A helical protein surface that mixes nonpolar and charged side chains poses a double problem: a binder must cover the hydrocarbon without stranding a charge away from water or a partner. The derepression protein of Salmonella enterica presented such a surface to a nanobody (VHH).

Target sequence: MANRKPRHTHADAQRIHTHTEIDRRLFRAERLVRCMYFEAISDSSPVAELCMSSVLSYLADDLRDLRKLTEKSRQ

Starting nanobody: QVQLVESGGGMVQPGGSLRLSCAASGFTFDEYAMSWVRRAPGKGPEWVSTIFAFVDLINYADSVKGRFTISRDNAKNTLYLQMNSLKPEDTALYYCAALDAEKGLRHWGQGTQVTVSS

Here is the predicted structure of the unmutated complex.
């Protein structure tokens, strides 16, 4: 039974990679939502109207992948 | 300090091509959605295209679809607009814009003039 291992084992490296990927996806999803909100309340830009379905589709996929990553990191 | 500097405008005949550049500094370029907006003489601003940060989401106004291509080079902090098959209706001052969604504002460049005439 392994106690505290020196530096990074393969298992530690995978866990760090998974957490880094979760953080990266959270950041970009938040930024995308903030951008869409700003465009939606802006009177001078049609971006939200023209991009809504594409952005929502992307967000739905990204959030699903995030959920799977968080389930993986708990296992 | 945020700076956006457009270049590459000029005079061109109908059917010609131009490539606009927008050099950005003062912010983390790859985290910002970037847009091109144009203003024709006597008209209000018209959105041309947006390229989002982090994702391959690009959209165009119907009037430029198939003729214009937006792109970015995050290593050079530069936004581009390749304009092909130019028409007189494309004559305008073209602005680069960066969306600062956290502050609730856009940063604008000074614009570069594109003139399409015979």
């Amino acid at each position: 039974m392994a106690n505290r291992k020196p530096r990074h084992t393969h298992a530690d490296a995978q866990r760090i990679h998974t957490h880094t990927e979760i953080d990266r996806r959270l950041f970009r999803a938040e930024r995308l939502v903030r951008c869409m909100y700003f465009e939606a309340i802006s009177d001078s830009s049609p971006v939200a109207e023209l991009c809504m379905s594409s952005v929502l589709s992307y967000l739905a996929d990204d959030l699903r992948d995030l959920r799977k990553l968080t389930e993986k990191s708990r296992q | 300090q945020v700076q956006l500097v457009e270049s590459g405008g000029g005079m061109v005949q109908p059917g010609g091509s131009l490539r606009l550049s927008c050099a950005a500094s003062g912010f983390t370029f790859d985290e910002y959605a970037m847009s091109w907006v144009r203003r024709a003489p006597g008209k209000g601003p018209e959105w041309v295209s947006t390229i989002f940060a982090f994702v391959d989401l690009i959209n165009y106004a119907d009037s430029v679809k198939g003729r214009f291509t937006i792109s970015r080079d995050n290593a050079k902090n530069t936004l581009y607009l390749q304009m092909n098959s130019l028409k007189p209706e494309d004559t305008a001052l073209y602005y680069c814009a960066a969306l600062d969604a956290e502050k609730g504002l856009r940063h604008w460049g000074q614009g570069t003039q594109v003139t399409v005439s015979s």

All structures and binding effects described here were computed, and none was measured. Residues are numbered sequentially along each chain, without an antibody numbering scheme. The parent sequence means the best design available when a variant was made.

## Variant 1: F54E and L99F

Once F54E and L99F were made, the nanobody was predicted to hold the target more loosely than the starting sequence did. F54 in CDR2 had rested against target F27, R28 and R31, and L99 in CDR3 against target C35, F38 and E39. No reliable bound structure emerged. Loss of the aromatic ring at 54 or crowding at 99 could have been responsible, and neither replacement was kept.

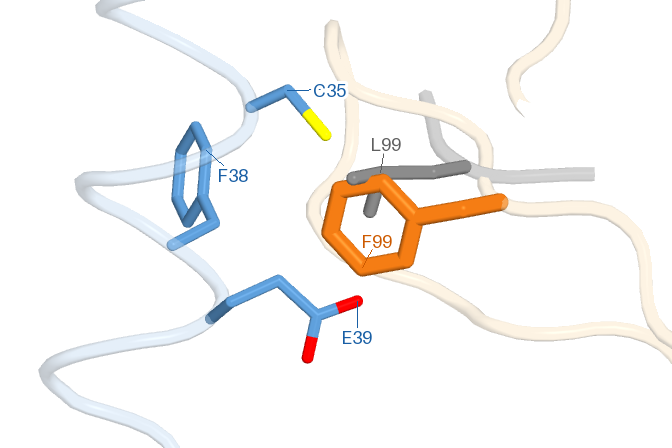
L99F is shown with the old side chain in gray, the new one in orange, and target C35, F38 and E39 in blue. These views use one predicted model apiece and draw its polar contacts as dashes; some don't hold up in repeat predictions, and the text doesn't count them.

## Variant 2: A33K and R106Q

Under A33K and R106Q, interaction with the target was predicted to be disfavoured. A33 in CDR1 had only grazed target C35, whereas R106 in CDR3 had lain against target F38, formed a salt bridge with E39 and hydrogen-bonded to S45. Glutamine cannot supply that charge, and lysine needs more room than alanine. Either might have mattered, but the variant could not be placed with confidence and was dropped.

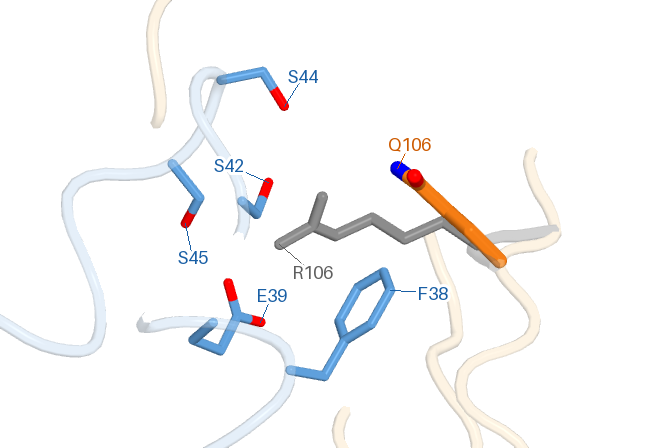
R106Q is shown near target F38, E39 and S45, with the variant superimposed on the earlier design's pose.

## Variant 3: L57I

Predicted binding improved with L57I. This CDR2 leucine had contacted target S54 and V55, and isoleucine reached C51 as well. Elsewhere, binder T50 met target V47, binder V55 met target L32, and binder N59 hydrogen-bonded to the backbone of target L50, although binder R106 lost its bond to target S45. Moving the side-chain branch nearer the backbone apparently seated CDR2 better without adding volume. The variant became the parent sequence.

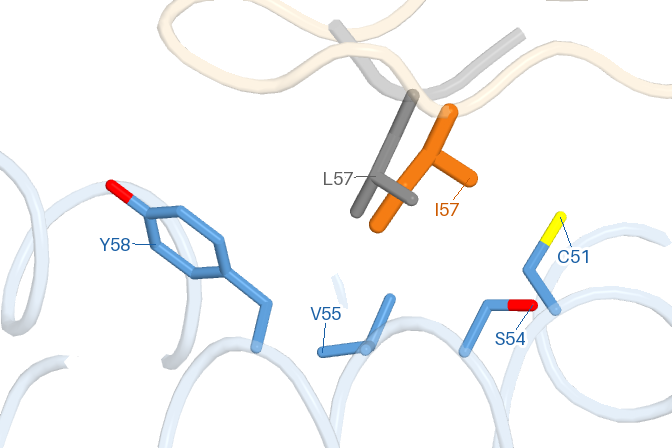
L57I is shown beside target C51, S54, V55 and Y58.

## Variant 4: I57L and A101S

The pair I57L and A101S was classed as lowering predicted affinity. It removed the isoleucine that reached target C51 and put a hydroxyl on the CDR3 residue adjoining target R34 and C35. No dependable pose was found. Because only A101S distinguished this variant from the starting sequence, which had a defined interface, serine probably suited that position poorly. The parent sequence kept I57 and A101.

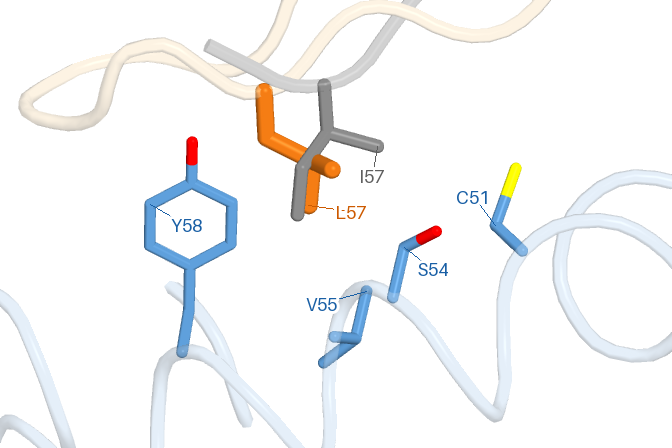
I57L is shown beside target C51, S54, V55 and Y58.

## Variant 5: A101Y and R106K

With A101Y and R106K, the modelled grip on the target was worse. K106 preserved arginine's contact with target F38 and its salt bridge to E39. Y101 hydrogen-bonded to target R31 and still met R34, but left C35. Binder E102 lost its salt bridge to target R31, while binder F52 and L99 parted from target V55 and E39, respectively. Tyrosine may have displaced better interactions than it made, though its effect was not separated from that of lysine. Both were discarded.

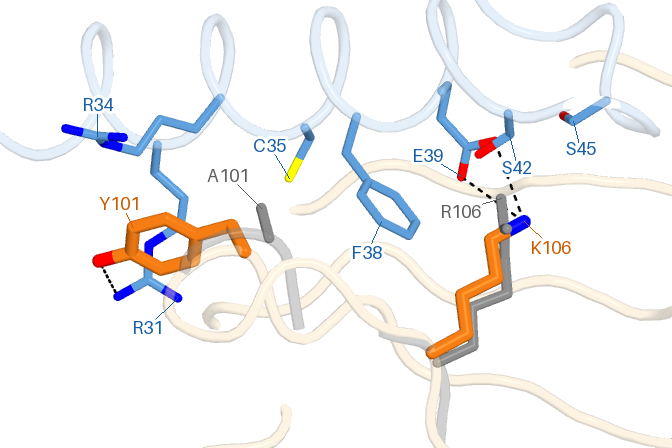
A101Y and R106K are shown with target R31, R34, C35, F38 and E39.

## Variant 6: V55M

Once V55M was introduced into CDR2, the nanobody was expected to bind more loosely than the parent sequence. Methionine touched target L32 and Y58 just as valine had, so the contacts did not explain the decline. One possible cost was the ordering of a longer, more flexible side chain. Valine stayed.

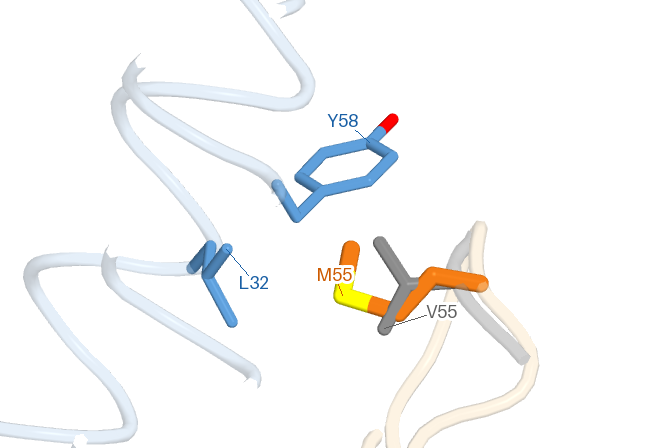
Binder replacement V55M is shown with target L32 and Y58.

## Variant 7: F52P and N59S

Under F52P and N59S, both in CDR2, the computed interaction was strongly disfavoured. F52 had occupied a nonpolar patch formed by target L32, M36, V47, C51 and V55. N59 had met target L50 and C51 and bonded to the L50 backbone. Proline removes the aromatic surface and constrains the loop, while serine may be too short for that hydrogen bond. These explanations remained inferences, since the variant gave no trustworthy pose, and the parent sequence stood.

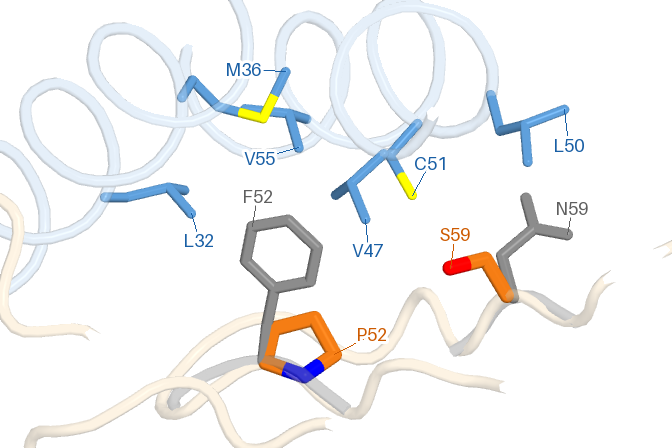
F52P and N59S are overlaid on the earlier design's pose, among target L32, M36, V47, L50, C51 and V55.

## Variant 8: N59M

Predicted binding was impaired by N59M. Methionine remained against target L50 and C51, but its side chain could not donate a hydrogen bond to the L50 backbone. Binder T50 also lost touch with target V47, and binder F52 with target V55. The amide may therefore have helped to position the surrounding CDR2 residues, and asparagine was retained.

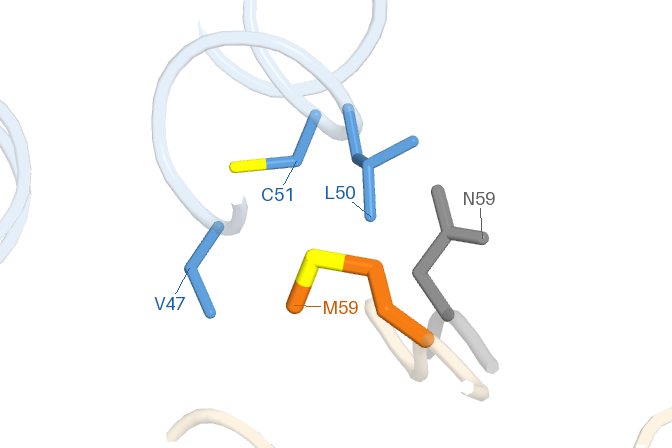
N59M is shown with target V47, L50 and C51.

## Variant 9: A101V and L105R

The CDR3 replacements A101V and L105R were together predicted to enhance affinity. Valine contacted target R34 and C35, as alanine had, and arginine at 105 merely brushed target F38, as leucine had. The unchanged partners offered no clear explanation. Valine might have filled its space more completely, or arginine might have suited a peripheral position better, but neither could be credited alone. Both entered the parent sequence.

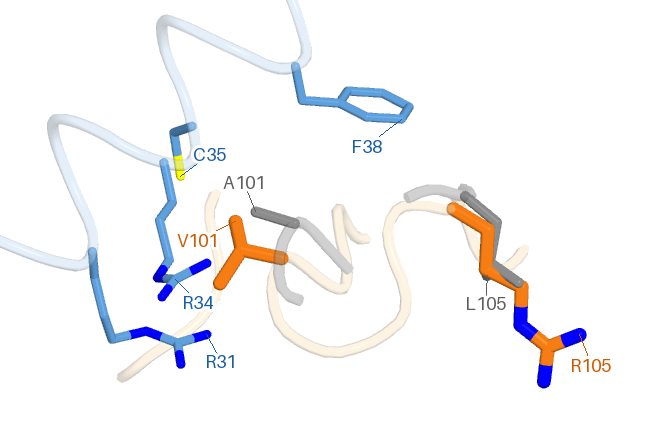
A101V and L105R are shown with target R31, R34, C35 and F38.

## Variant 10: N59Y

With N59Y, the nanobody was predicted to grip the target about as well as before. Tyrosine gave up the backbone hydrogen bond to target L50 and the contact with C51, lying instead across P46, V47 and L50. Binder framework residue W47 gained target S44 and S45 but lost L50. The new packing plausibly repaid the missing hydrogen bond in a way that methionine had not. The parent sequence kept N59.

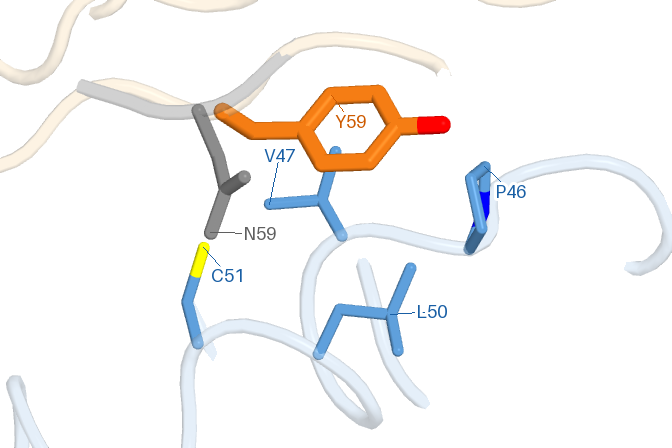
N59Y is shown with target P46, V47, L50 and C51.

## Variant 11: Y32W

After Y32W was made in CDR1, the expected hold on the target was about as tight as that of the parent sequence. Either ring made only glancing contact with target R31, which may explain why enlarging it mattered little. A salt bridge appeared between binder E102 and target R34 without evident benefit, and the replacement was not adopted.

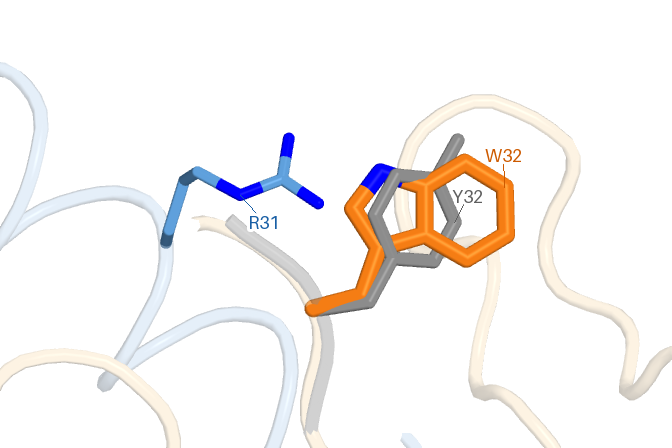
Y32W is shown near target R31.

## Variant 12: L99A and G104L

Under L99A and G104L, the modelled interaction was favoured. Shortening residue 99 gave up target C35 but preserved contact with F38. Meanwhile, leucine at 104 lay against target Y37 and F38, where glycine had scarcely reached F38. In effect, nonpolar bulk moved along CDR3 toward aromatic rings, which are good partners for leucine. Alanine may have made room for it, although the replacements were not tested separately. Both were carried forward.

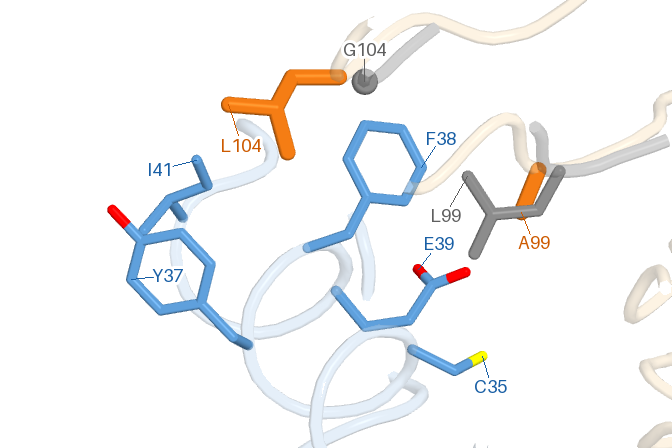
L99A and G104L are shown with target C35, Y37, F38, E39 and I41.

## Variant 13: E102D

Computed binding was essentially unchanged by E102D. Although shorter by a methylene group, aspartate maintained the salt bridge from CDR3 to target R31, while the backbone hydrogen bond between binder E31 and that arginine disappeared. Either acid thus seemed able to serve at this position. The parent sequence retained glutamate.

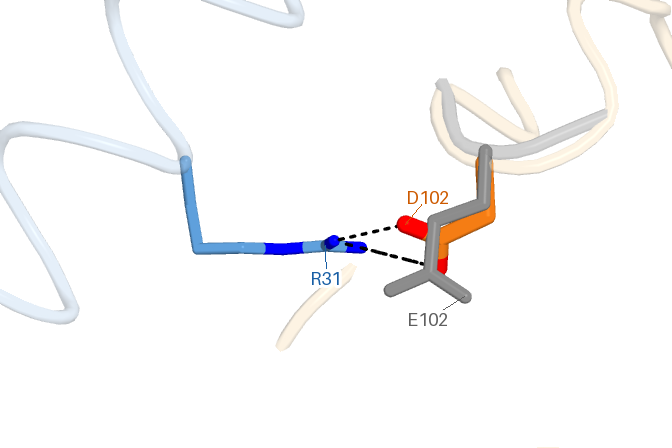
E102D is shown with target R31.

## Variant 14: I57T and R106Q

The combination of I57T and R106Q was predicted to lower affinity greatly. Threonine is branched like isoleucine, but offers less hydrocarbon to target C51, S54 and V55. Glutamine removed the charge that had paired with target E39. No convincing bound arrangement was obtained, and the variant was set aside. Both variants containing R106Q had fared poorly, which suggested a role for the charge, but each carried another replacement.

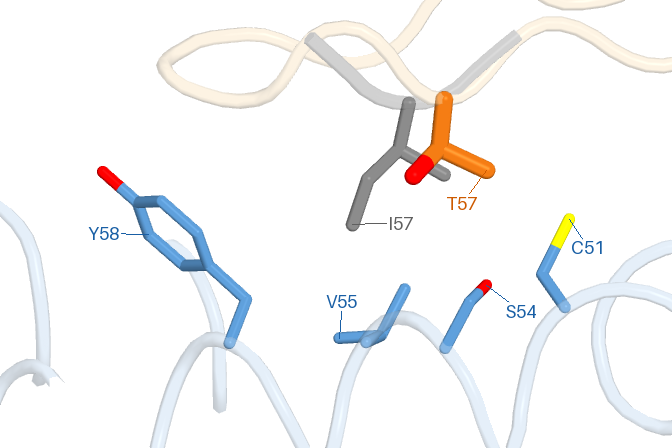
I57T is shown beside target C51, S54, V55 and Y58.

## Variant 15: F52W and F54H

With F52W and F54H, the predicted grip was far worse. W52 touched the same target residues as phenylalanine, while H54 kept target F27 and R31 but lost R28. Binder E31, T50 and I57 also separated from target F27, V47 and C51, respectively. The larger ring at 52 may have wedged the surfaces apart, and the more polar ring at 54 may have packed less well. Both phenylalanines were retained.

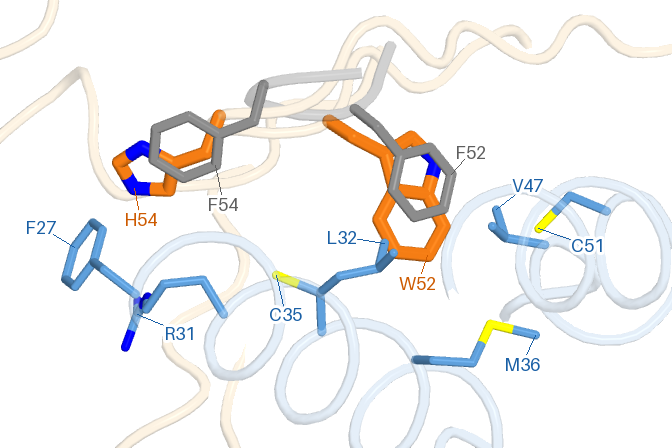
F52W and F54H are shown with target F27, R31, L32, C35, M36, V47 and C51.

## Variant 16: F54W and V101W

Once F54W and V101W were made, the nanobody was expected to bind less tightly than the parent sequence. W54 kept target R28 and R31 but lost F27, while W101 added target R31 and F38 to R34 and C35. Binder E31 exchanged its backbone hydrogen bond with target R31 for a salt bridge and left target F27, and binder F52 lost target V55. The added bulk appeared to disturb neighbouring interactions, and neither replacement was kept.

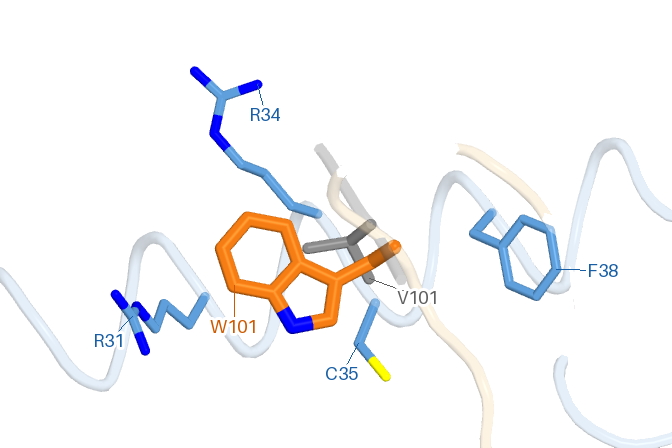
V101W is shown with target R31, R34, C35 and F38.

## The resulting design

The best design overall was variant 12, which carried L57I, L99A, A101V, G104L and L105R. It was predicted to bind far better than the starting nanobody, and its interface was modelled with moderate confidence.

Final sequence: QVQLVESGGGMVQPGGSLRLSCAASGFTFDEYAMSWVRRAPGKGPEWVSTIFAFVDIINYADSVKGRFTISRDNAKNTLYLQMNSLKPEDTALYYCAAADVEKLRRHWGQGTQVTVSS

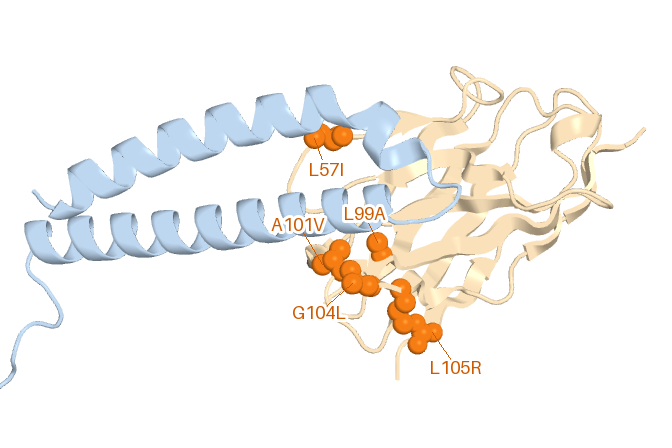
The final complex is shown with the target in pale blue, the binder in pale orange, and side chains that differ from the start as orange spheres.

The predictions favoured a closely fitted nonpolar CDR2. Binder F52 covered the patch around target L32, M36 and V47, and binder F54 lay against target F27, R28 and R31. Compact, branched side chains were preferred nearby, valine over methionine at binder position 55 and isoleucine over leucine at 57. Binder W47 and T50 extended this surface but were never varied. Position 59 accepted either a hydrogen-bonding asparagine or a tyrosine with different packing, whereas methionine fared worse.

In CDR3, the favoured combination was alanine at 99, valine at 101 and a leucine at 104 that reached target Y37 and F38, accompanied by a peripheral arginine at 105. Complementary charges bordered these contacts, with either acid at binder position 102 facing target R31 and arginine at 106 facing target E39.

The predictions argued against replacing the CDR2 phenylalanines, placing serine or a large aromatic ring at binder position 101, making 57 polar or neutralising 106, although these warnings came from paired replacements. Overall, they favoured side chains sized to the available space, with the bordering salt bridges left intact.